The target was the copper-sensing transcriptional repressor CsoR from Actinomycetota: MDIPQSELADVIKRLKRVEGQIGGIVRMIEDGRDCSAVVTQLAAASKALSKAGFAVVSTGMRYCSTSEDGKARELDLRELERLFLSLA

The starting design was an 89-residue minibinder: MSEIKKLRKAFLKEAGPLLKDMKELGASEEDIQLAEVFTRFGDRYAIFLLSSPDSSSSAAISRLADKNADILDELREILEEVKKKKKKQ

The predicted pose of the binder on its target:
């Protein structure tokens, strides 16, 4: 399934935010920060990444709902369901 | 009843009226189908978690609650879009 990049702008923004969070966590480890603080930030980044994953699936669902090809739409929605369950 | 089953029932109880409101406002077939797909994904996720060995864990409960909230937000957004289309008519 090919979602146009223009439809994924919010997803890219969310992923860039997660990328920054991961970079911050790496720096925390390099600076010898407390394990509890690092794990707390890992949990926050993990939740943010899960939100980005949902944004991909929801964008795909909205895009597929505009498709005029019912058979291709049905196949794409089944793949999106599989991907949604895998992100869980 | 397990917490996953309670969350599943609560989700469906919240989603149902939203779909009903969309239909009563004359939402397009595309909007209704999108809302039904979102609702089905949420329900399927709950069923998936119930088949999992750790279905009673606080992590599983938290993940379902988060996904339910995200999906309900999408349904509310669709309903708001339907309301805007109705006003433009």
């Amino acid at each position: 399934m090919d979602i146009p990049q223009s439809e994924l702008a919010d997803v890219i923004k969310r992923l860039k935010r997660v990328e920054g969070q991961i970079g911050g966590i790496v720096r925390m480890i390099e600076d010898g920060r407390d394990c509890s603080a690092v794990v707390t930030q890992l949990a926050a980044a993990s939740k943010a990444l899960s939100k980005a994953g949902f944004a991909v699936v929801s964008t795909g669902m909205r895009y597929c709902s505009t498709s005029e090809d019912g058979k291709a739409r049905e196949l794409d929605l089944r793949e999106l369901e599989r991907l949604f369950l895998s992100l869980a | 009843m397990s917490e996953i089953k309670k969350l599943r029932k609560a989700f469906l109880k919240e989603a149902g009226p939203l779909l009903k409101d969309m239909k009563e406002l004359g939402a397009s077939e595309e909007d209704i189908q999108l809302a039904e797909v979102f609702t089905r994904f949420g329900d399927r996720y709950a069923i998936f978690l119930l088949s999992s060995p750790d279905s009673s864990s606080s992590a599983a409960i938290s993940r379902l609650a988060d996904k339910n909230a995200d999906i309900l937000d999408e349904l509310r957004e669709i309903l708001e879009e339907v309301k805007k289309k109705k006003k433009k008519q």

The site was a largely helical surface of CsoR, with a hydrophobic patch (Phe54, Met61, Leu77, Phe84, Leu85) bordered by charges (Lys47, Lys51, Arg62, Arg73, Glu81). The binder faced it with its second and third helices. All structures and effects described here were computed, not measured, and may not reflect real binding.

Each mutant was compared with the parent sequence, meaning the best design up to that point.

## Gln33Asp

Gln33Asp was worth a look, because it was predicted to improve binding. On the binder's second helix, Gln33 had only grazed the target's Arg73, whereas Asp33 formed a salt bridge with it, a likely source of the gain. Binder Lys67 also picked up contacts at the target's C-terminus, while binder Glu81 lost its bridge to target Arg62. This mutant became the parent sequence.

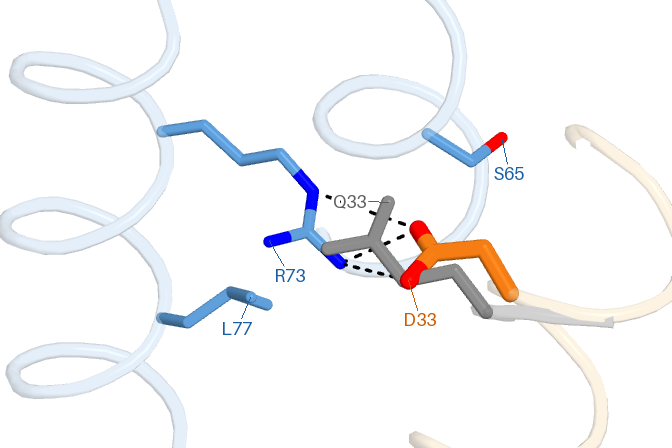
Gln33Asp near target Ser65, Arg73 and Leu77, with the old side chain gray, the new one orange and target residues blue. In every panel, a dashed line is a polar contact in that particular model; only those that persist from model to model count as bonds in the text.

## Glu30Ala + Val37Ala

Under Glu30Ala + Val37Ala, the modelled interaction was essentially unaffected. Position 30 traded contact with target Ser65 for Arg73, and Ala37 kept target Leu77 but no longer reached Met61. New salt bridges, from binder Glu29 to target Arg73 and binder Arg40 to target Glu81, may have offset lost contacts. The pair was not kept.

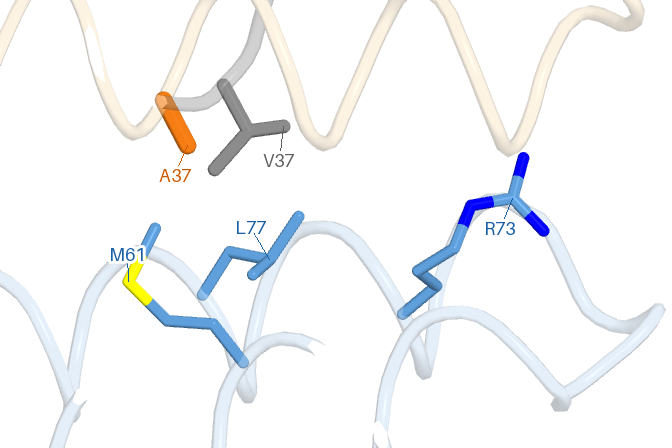
Val37Ala beside target Met61, Arg73 and Leu77.

## Leu34Asp + Asp70Glu

Leu34Asp + Asp70Glu rendered the binder far less potent in the prediction, with no reliable binding mode. Leu34 had rested against target Met61, Arg62 and Ser65, while Asp70, on the third helix, touched target Phe54 and paired with Lys51. Burying a carboxylate against methionine seems the harsher change, but lengthening Asp70 could also have contributed.

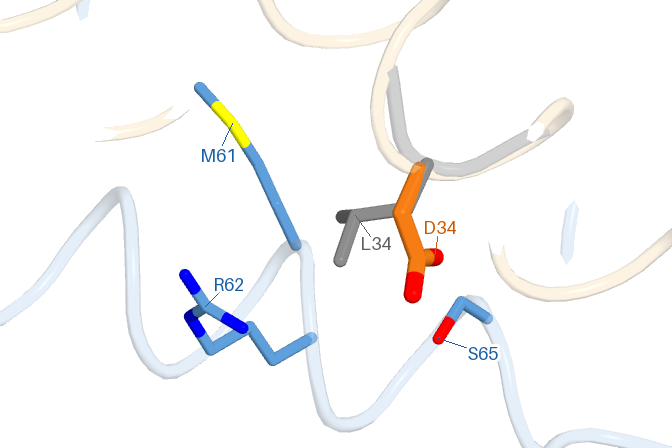
Leu34Asp overlaid on the parent pose, with target Met61, Arg62 and Ser65.

## Phe48Tyr + Glu74Arg

Phe48Tyr + Glu74Arg was predicted to impair binding severely, leaving the binder's position uncertain. Phe48 had touched target Leu85, and Glu74 had lain against target Phe54 while bridging to Arg62. Arginine would turn that attraction into repulsion, though its effect could not be separated from that of the tyrosine's added hydroxyl.

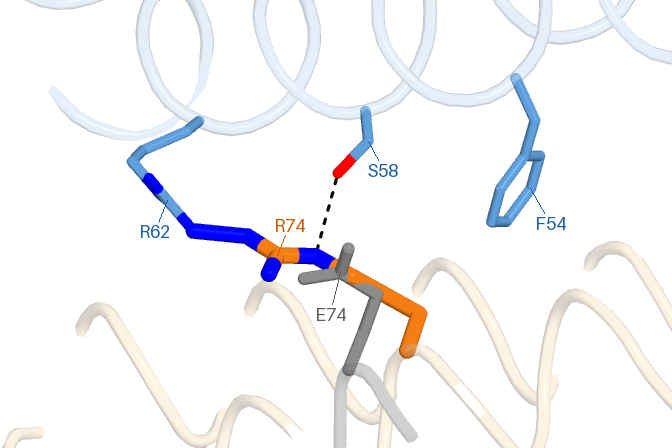
Glu74Arg with target Phe54, Ser58 and Arg62.

## Leu34Tyr + Arg44Ile

With Leu34Tyr + Arg44Ile, the computed interaction was strongly disfavoured and no convincing complex emerged. Tyrosine may have been too bulky for Leu34's place against target Met61, Arg62 and Ser65. Isoleucine, meanwhile, could not reproduce Arg44's salt bridge to target Glu81. Either could have been responsible.

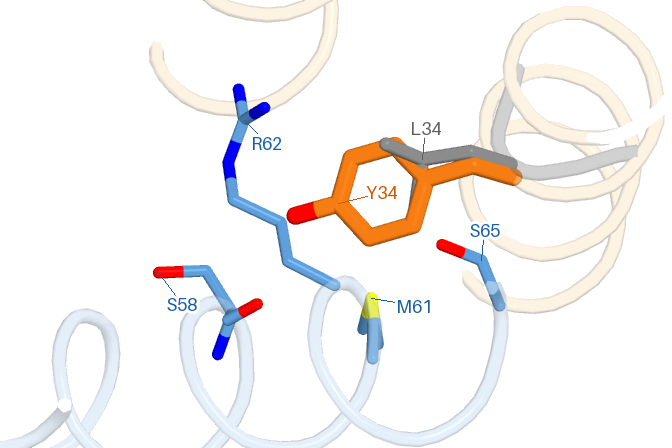
Leu34Tyr superimposed on the parent pose, near target Ser58, Met61, Arg62 and Ser65.

## Val37Ser

Val37Ser made the binder more potent in the model. Val37 had packed against target Met61 and Leu77, which the smaller serine only brushed. Elsewhere, binder Ile71 reached target Phe84, Glu74 reached target Ser58, and binder Glu81 regained target Arg62, although Asp33 lost its bridge. Less bulk here perhaps let the third helix settle more closely. This became the parent sequence.

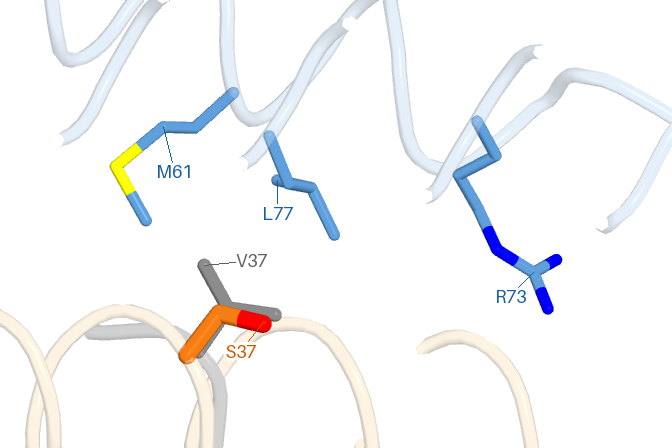
Val37Ser next to target Met61, Arg73 and Leu77.

## Leu34Met + Glu81Ala

Leu34Met + Glu81Ala was expected to weaken binding greatly. Met34 retained target Met61 and Arg62 but lost Ser65, and binder Ala81 gave up the salt bridge to Arg62. Binder Tyr45 also lost its hold on target Phe84 and the Leu87 backbone. The missing bridge and a poorer fit at 34 were both plausible causes.

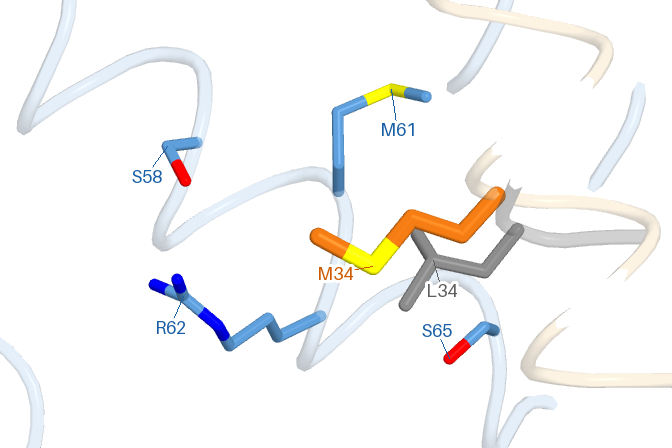
Leu34Met among target Ser58, Met61, Arg62 and Ser65.

## Arg63Ile + Glu74Asp

Under Arg63Ile + Glu74Asp, predicted binding was heavily disfavoured, and the binder could not be placed with confidence. Arg63 had touched the target's terminal Ala88, while Glu74 had contacted target Phe54, Ser58 and Arg62. Aspartate preserves the charge but is one carbon shorter, so it may have fallen short of Arg62. The isoleucine's share remained unknown.

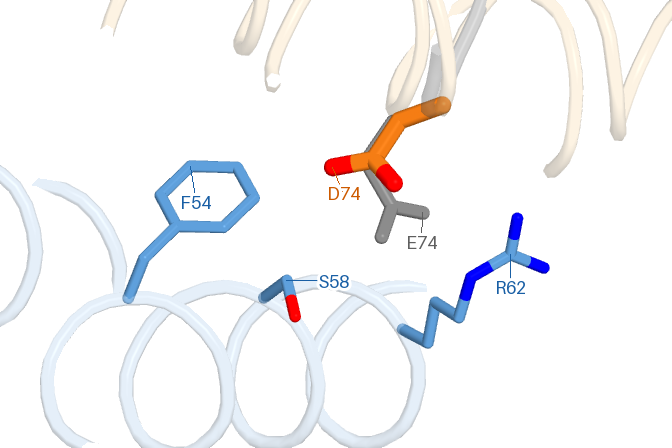
Glu74Asp laid onto the parent pose, with target Phe54, Ser58 and Arg62.

## Phe41Arg

Phe41Arg left the binder far less potent by prediction, without a dependable pose. Phe41 had sat at the heart of the interface, among target Val57, Met61, Leu80, Glu81 and Phe84. Even with an acid nearby, this mostly greasy pocket probably could not pay the cost of stripping water from a charged side chain.

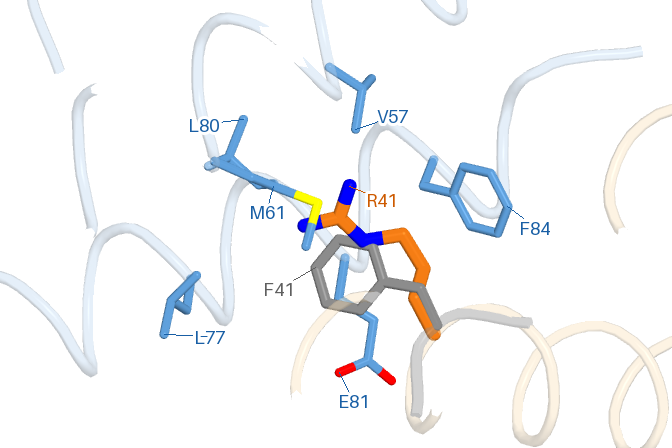
Phe41Arg overlaid on the parent pose, amid target Val57, Met61, Leu80, Glu81 and Phe84.

## Phe41Ser + Glu74Ala

Phe41Ser + Glu74Ala was predicted to impair binding drastically, and the model found no trustworthy arrangement. Serine would leave Phe41's hydrophobic pocket largely empty, while alanine would remove Glu74's salt bridge to target Arg62. Both helices stood to lose an anchor, so neither replacement could be blamed alone.

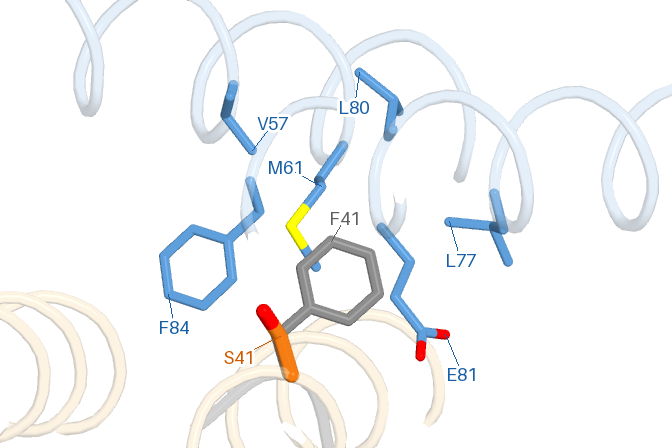
Phe41Ser placed on the parent pose, with target Val57, Met61, Leu80 and Phe84.

## Phe41Met + Lys67Leu

With Phe41Met + Lys67Leu, the modelled interaction was favoured. Met41 kept target Val57, Met61 and Phe84, let go of Leu80 and Glu81, and added Phe54. Leu67 gave up lysine's hydrogen bond to the target's Ala88 backbone but packed against Phe54 as well as Phe84. Binder Glu29 and Glu30 also bridged to target Arg73.

Two nonpolar side chains now shared both aromatic rings, which may explain the gain, although neither was tested alone. The pair entered the parent sequence.

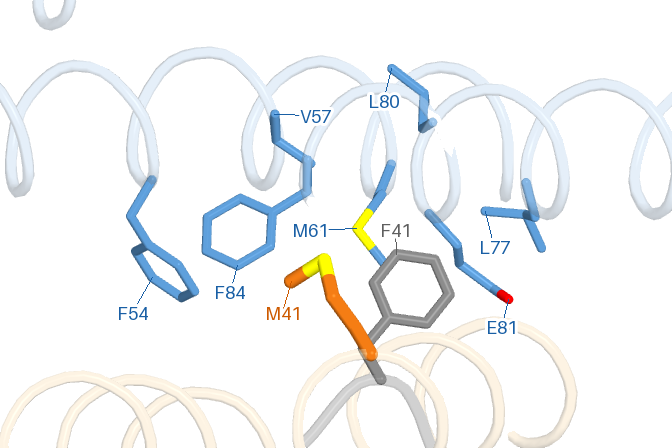
Phe41Met surrounded by target Phe54, Val57, Met61 and Phe84.

## Glu30Lys + Phe38Tyr

Glu30Lys + Phe38Tyr rendered the binder neither more nor less potent in the prediction. Lys30 exchanged a salt bridge with target Arg73 for one with Glu68, and hydrogen-bonded to the target's Thr66 backbone. Tyr38 preserved the packing against target Phe54, Ser58 and Met61, adding a hydrogen bond to Ser58. With partners of both signs nearby, position 30 appeared to accept either charge. The parent sequence stayed.

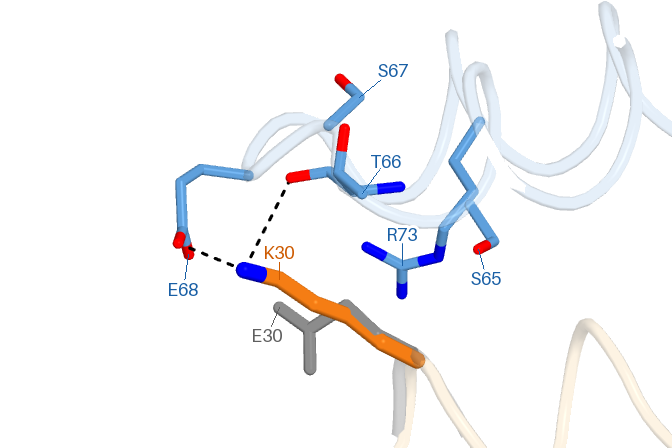
Glu30Lys near target Thr66, Glu68 and Arg73.

## Ser37Tyr

Ser37Tyr was predicted to impair binding sharply. In the current parent, Ser37 touched target Leu77 and hydrogen-bonded to target Glu81. Tyrosine kept that bond, added another to the Leu77 backbone and pressed against Val57 and Met61. However, the binder shifted, and its Glu29 and Glu30 lost target Arg73. The ring apparently made its contacts by displacing others.

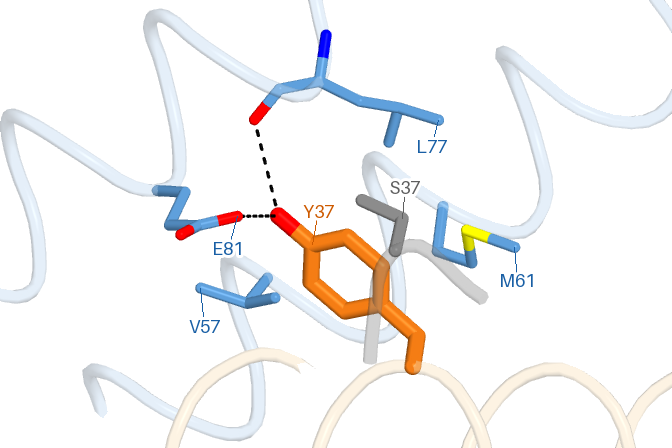
Ser37Tyr with target Val57, Met61, Leu77 and Glu81.

## Asn68Lys

Under Asn68Lys, the computed interaction was about the same. Neither side chain at this third-helix position made lasting contact with the target, so the new charge presumably had little to act on. Binder Ser37 lost some packing against target Glu81, at no evident cost. The replacement was not retained.

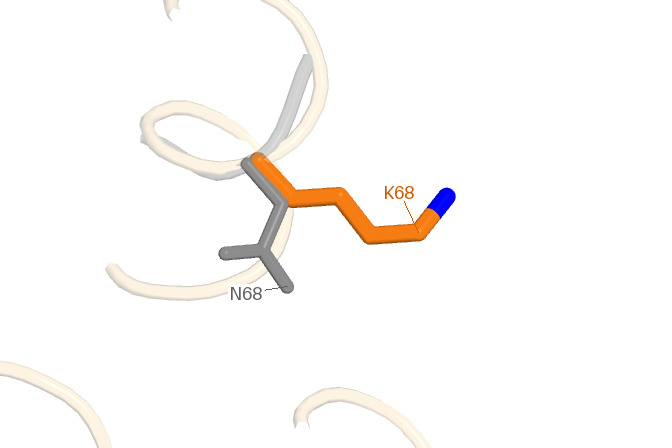
Asn68Lys, with no target residue close enough to be drawn.

## Phe48Lys + Leu64Val

Phe48Lys + Leu64Val raised the binder's predicted potency. Phe48 had by now been touching only target Ala88. Lys48 kept that contact and added a hydrogen bond to the target's Leu85 backbone. A positive side chain suits the exposed carbonyls at a helix's C-terminal end, which may have helped. Position 64 had no stable target contact before or after, but an indirect effect remained possible. Both joined the parent sequence.

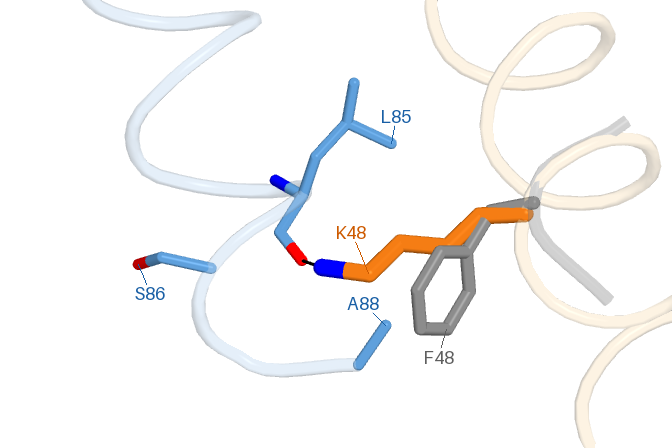
Phe48Lys beside target Leu85, Ser86 and Ala88.

## Arg44Glu

Arg44Glu was worth a look, because it reversed a charge without appreciably moving predicted binding. Arg44 now lay close to target Arg78, and Glu44 lay close to target Glu81. Both packed against target Leu85. One repulsion seemingly replaced another, and the parent sequence kept its arginine.

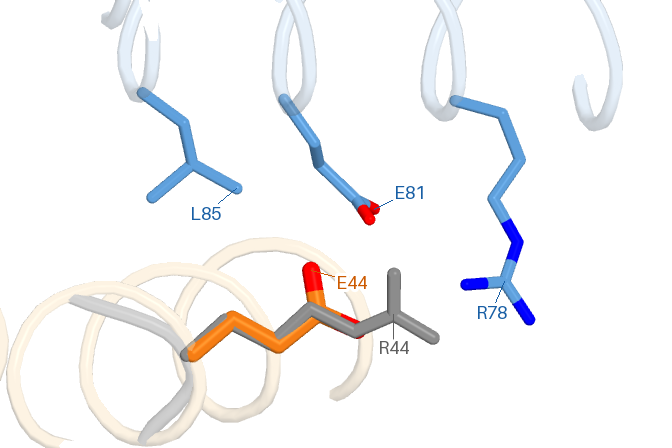
Arg44Glu with target Arg78, Glu81 and Leu85.

## Ile71Phe

With Ile71Phe, the modelled interaction was strongly disfavoured. Ile71 had touched target Phe54, and phenylalanine reached Phe84 too. Yet binder Phe38 lost target Phe54, Ser37 lost target Leu77, and Arg40 lost packing against target Glu81. The larger ring probably crowded an already filled core, and it was not kept.

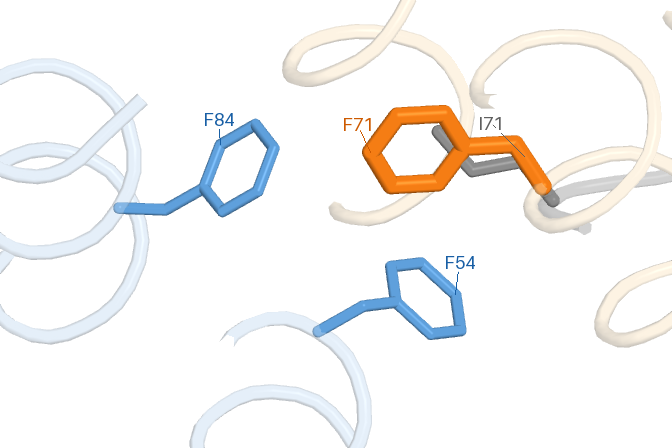
Ile71Phe against target Phe54 and Phe84.

## Glu74Arg

Glu74Arg, this time alone, rendered the binder less potent in the prediction. Arg74 still lay against target Phe54, but the salt bridge to Arg62 was gone, suggesting that the negative charge mattered. The loss was milder than with Phe48Tyr + Glu74Arg, although the parent sequence had also changed since then.

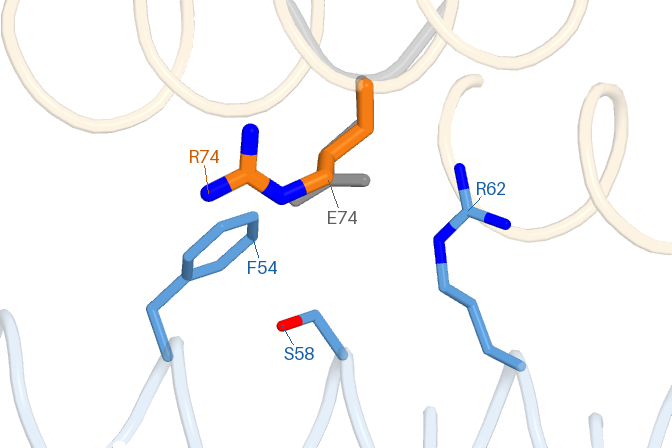
Glu74Arg alongside target Phe54, Ser58 and Arg62.

## The final design

The best design carried Gln33Asp + Val37Ser + Phe41Met + Phe48Lys + Leu64Val + Lys67Leu. It was predicted to bind far better than the start, with a confidently modelled interface.

Its sequence was: MSEIKKLRKAFLKEAGPLLKDMKELGASEEDIDLAESFTRMGDRYAIKLLSSPDSSSSAAISRVADLNADILDELREILEEVKKKKKKQ

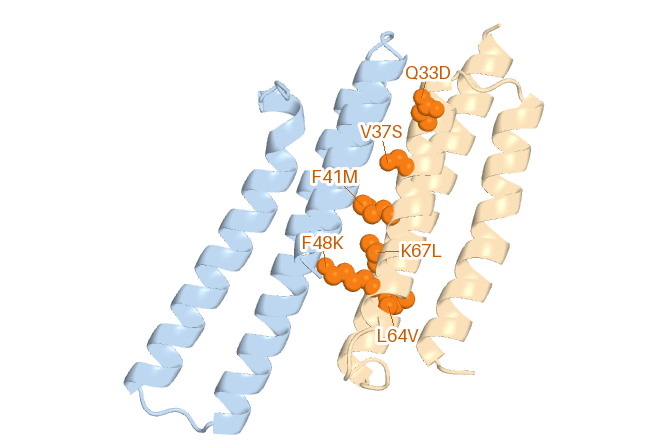
The final complex, with the target pale blue, the binder pale orange and side chains that differ from the start as orange spheres.

## What this target wants from a binder

The predictions favoured a closely fitted hydrophobic core. Binder Phe38, Met41, Tyr45, Leu67 and Ile71 together covered target Phe54, Val57, Met61, Phe84 and Leu85. Position 41 did well with phenylalanine or methionine, and position 37 with something small, best of all serine. Leu34 looked worth preserving, though it was only ever replaced alongside another residue.

Around that core, the model preferred acids facing the target's basic residues. Binder Glu29, Glu30 and Asp33 met Arg73; Glu74, Glu77 and Glu81 met Arg62; and Asp66 and Asp70 met Lys47 and Lys51. Lysine at binder position 48 appeared to suit the target's C-terminal backbone, while positions 30, 44 and 68 tolerated changes of charge.

The things to avoid, by these predictions, were a buried charge at 41, a positive charge at 74, and aromatic rings at 37 or 71, where extra local contacts came at the expense of the overall fit.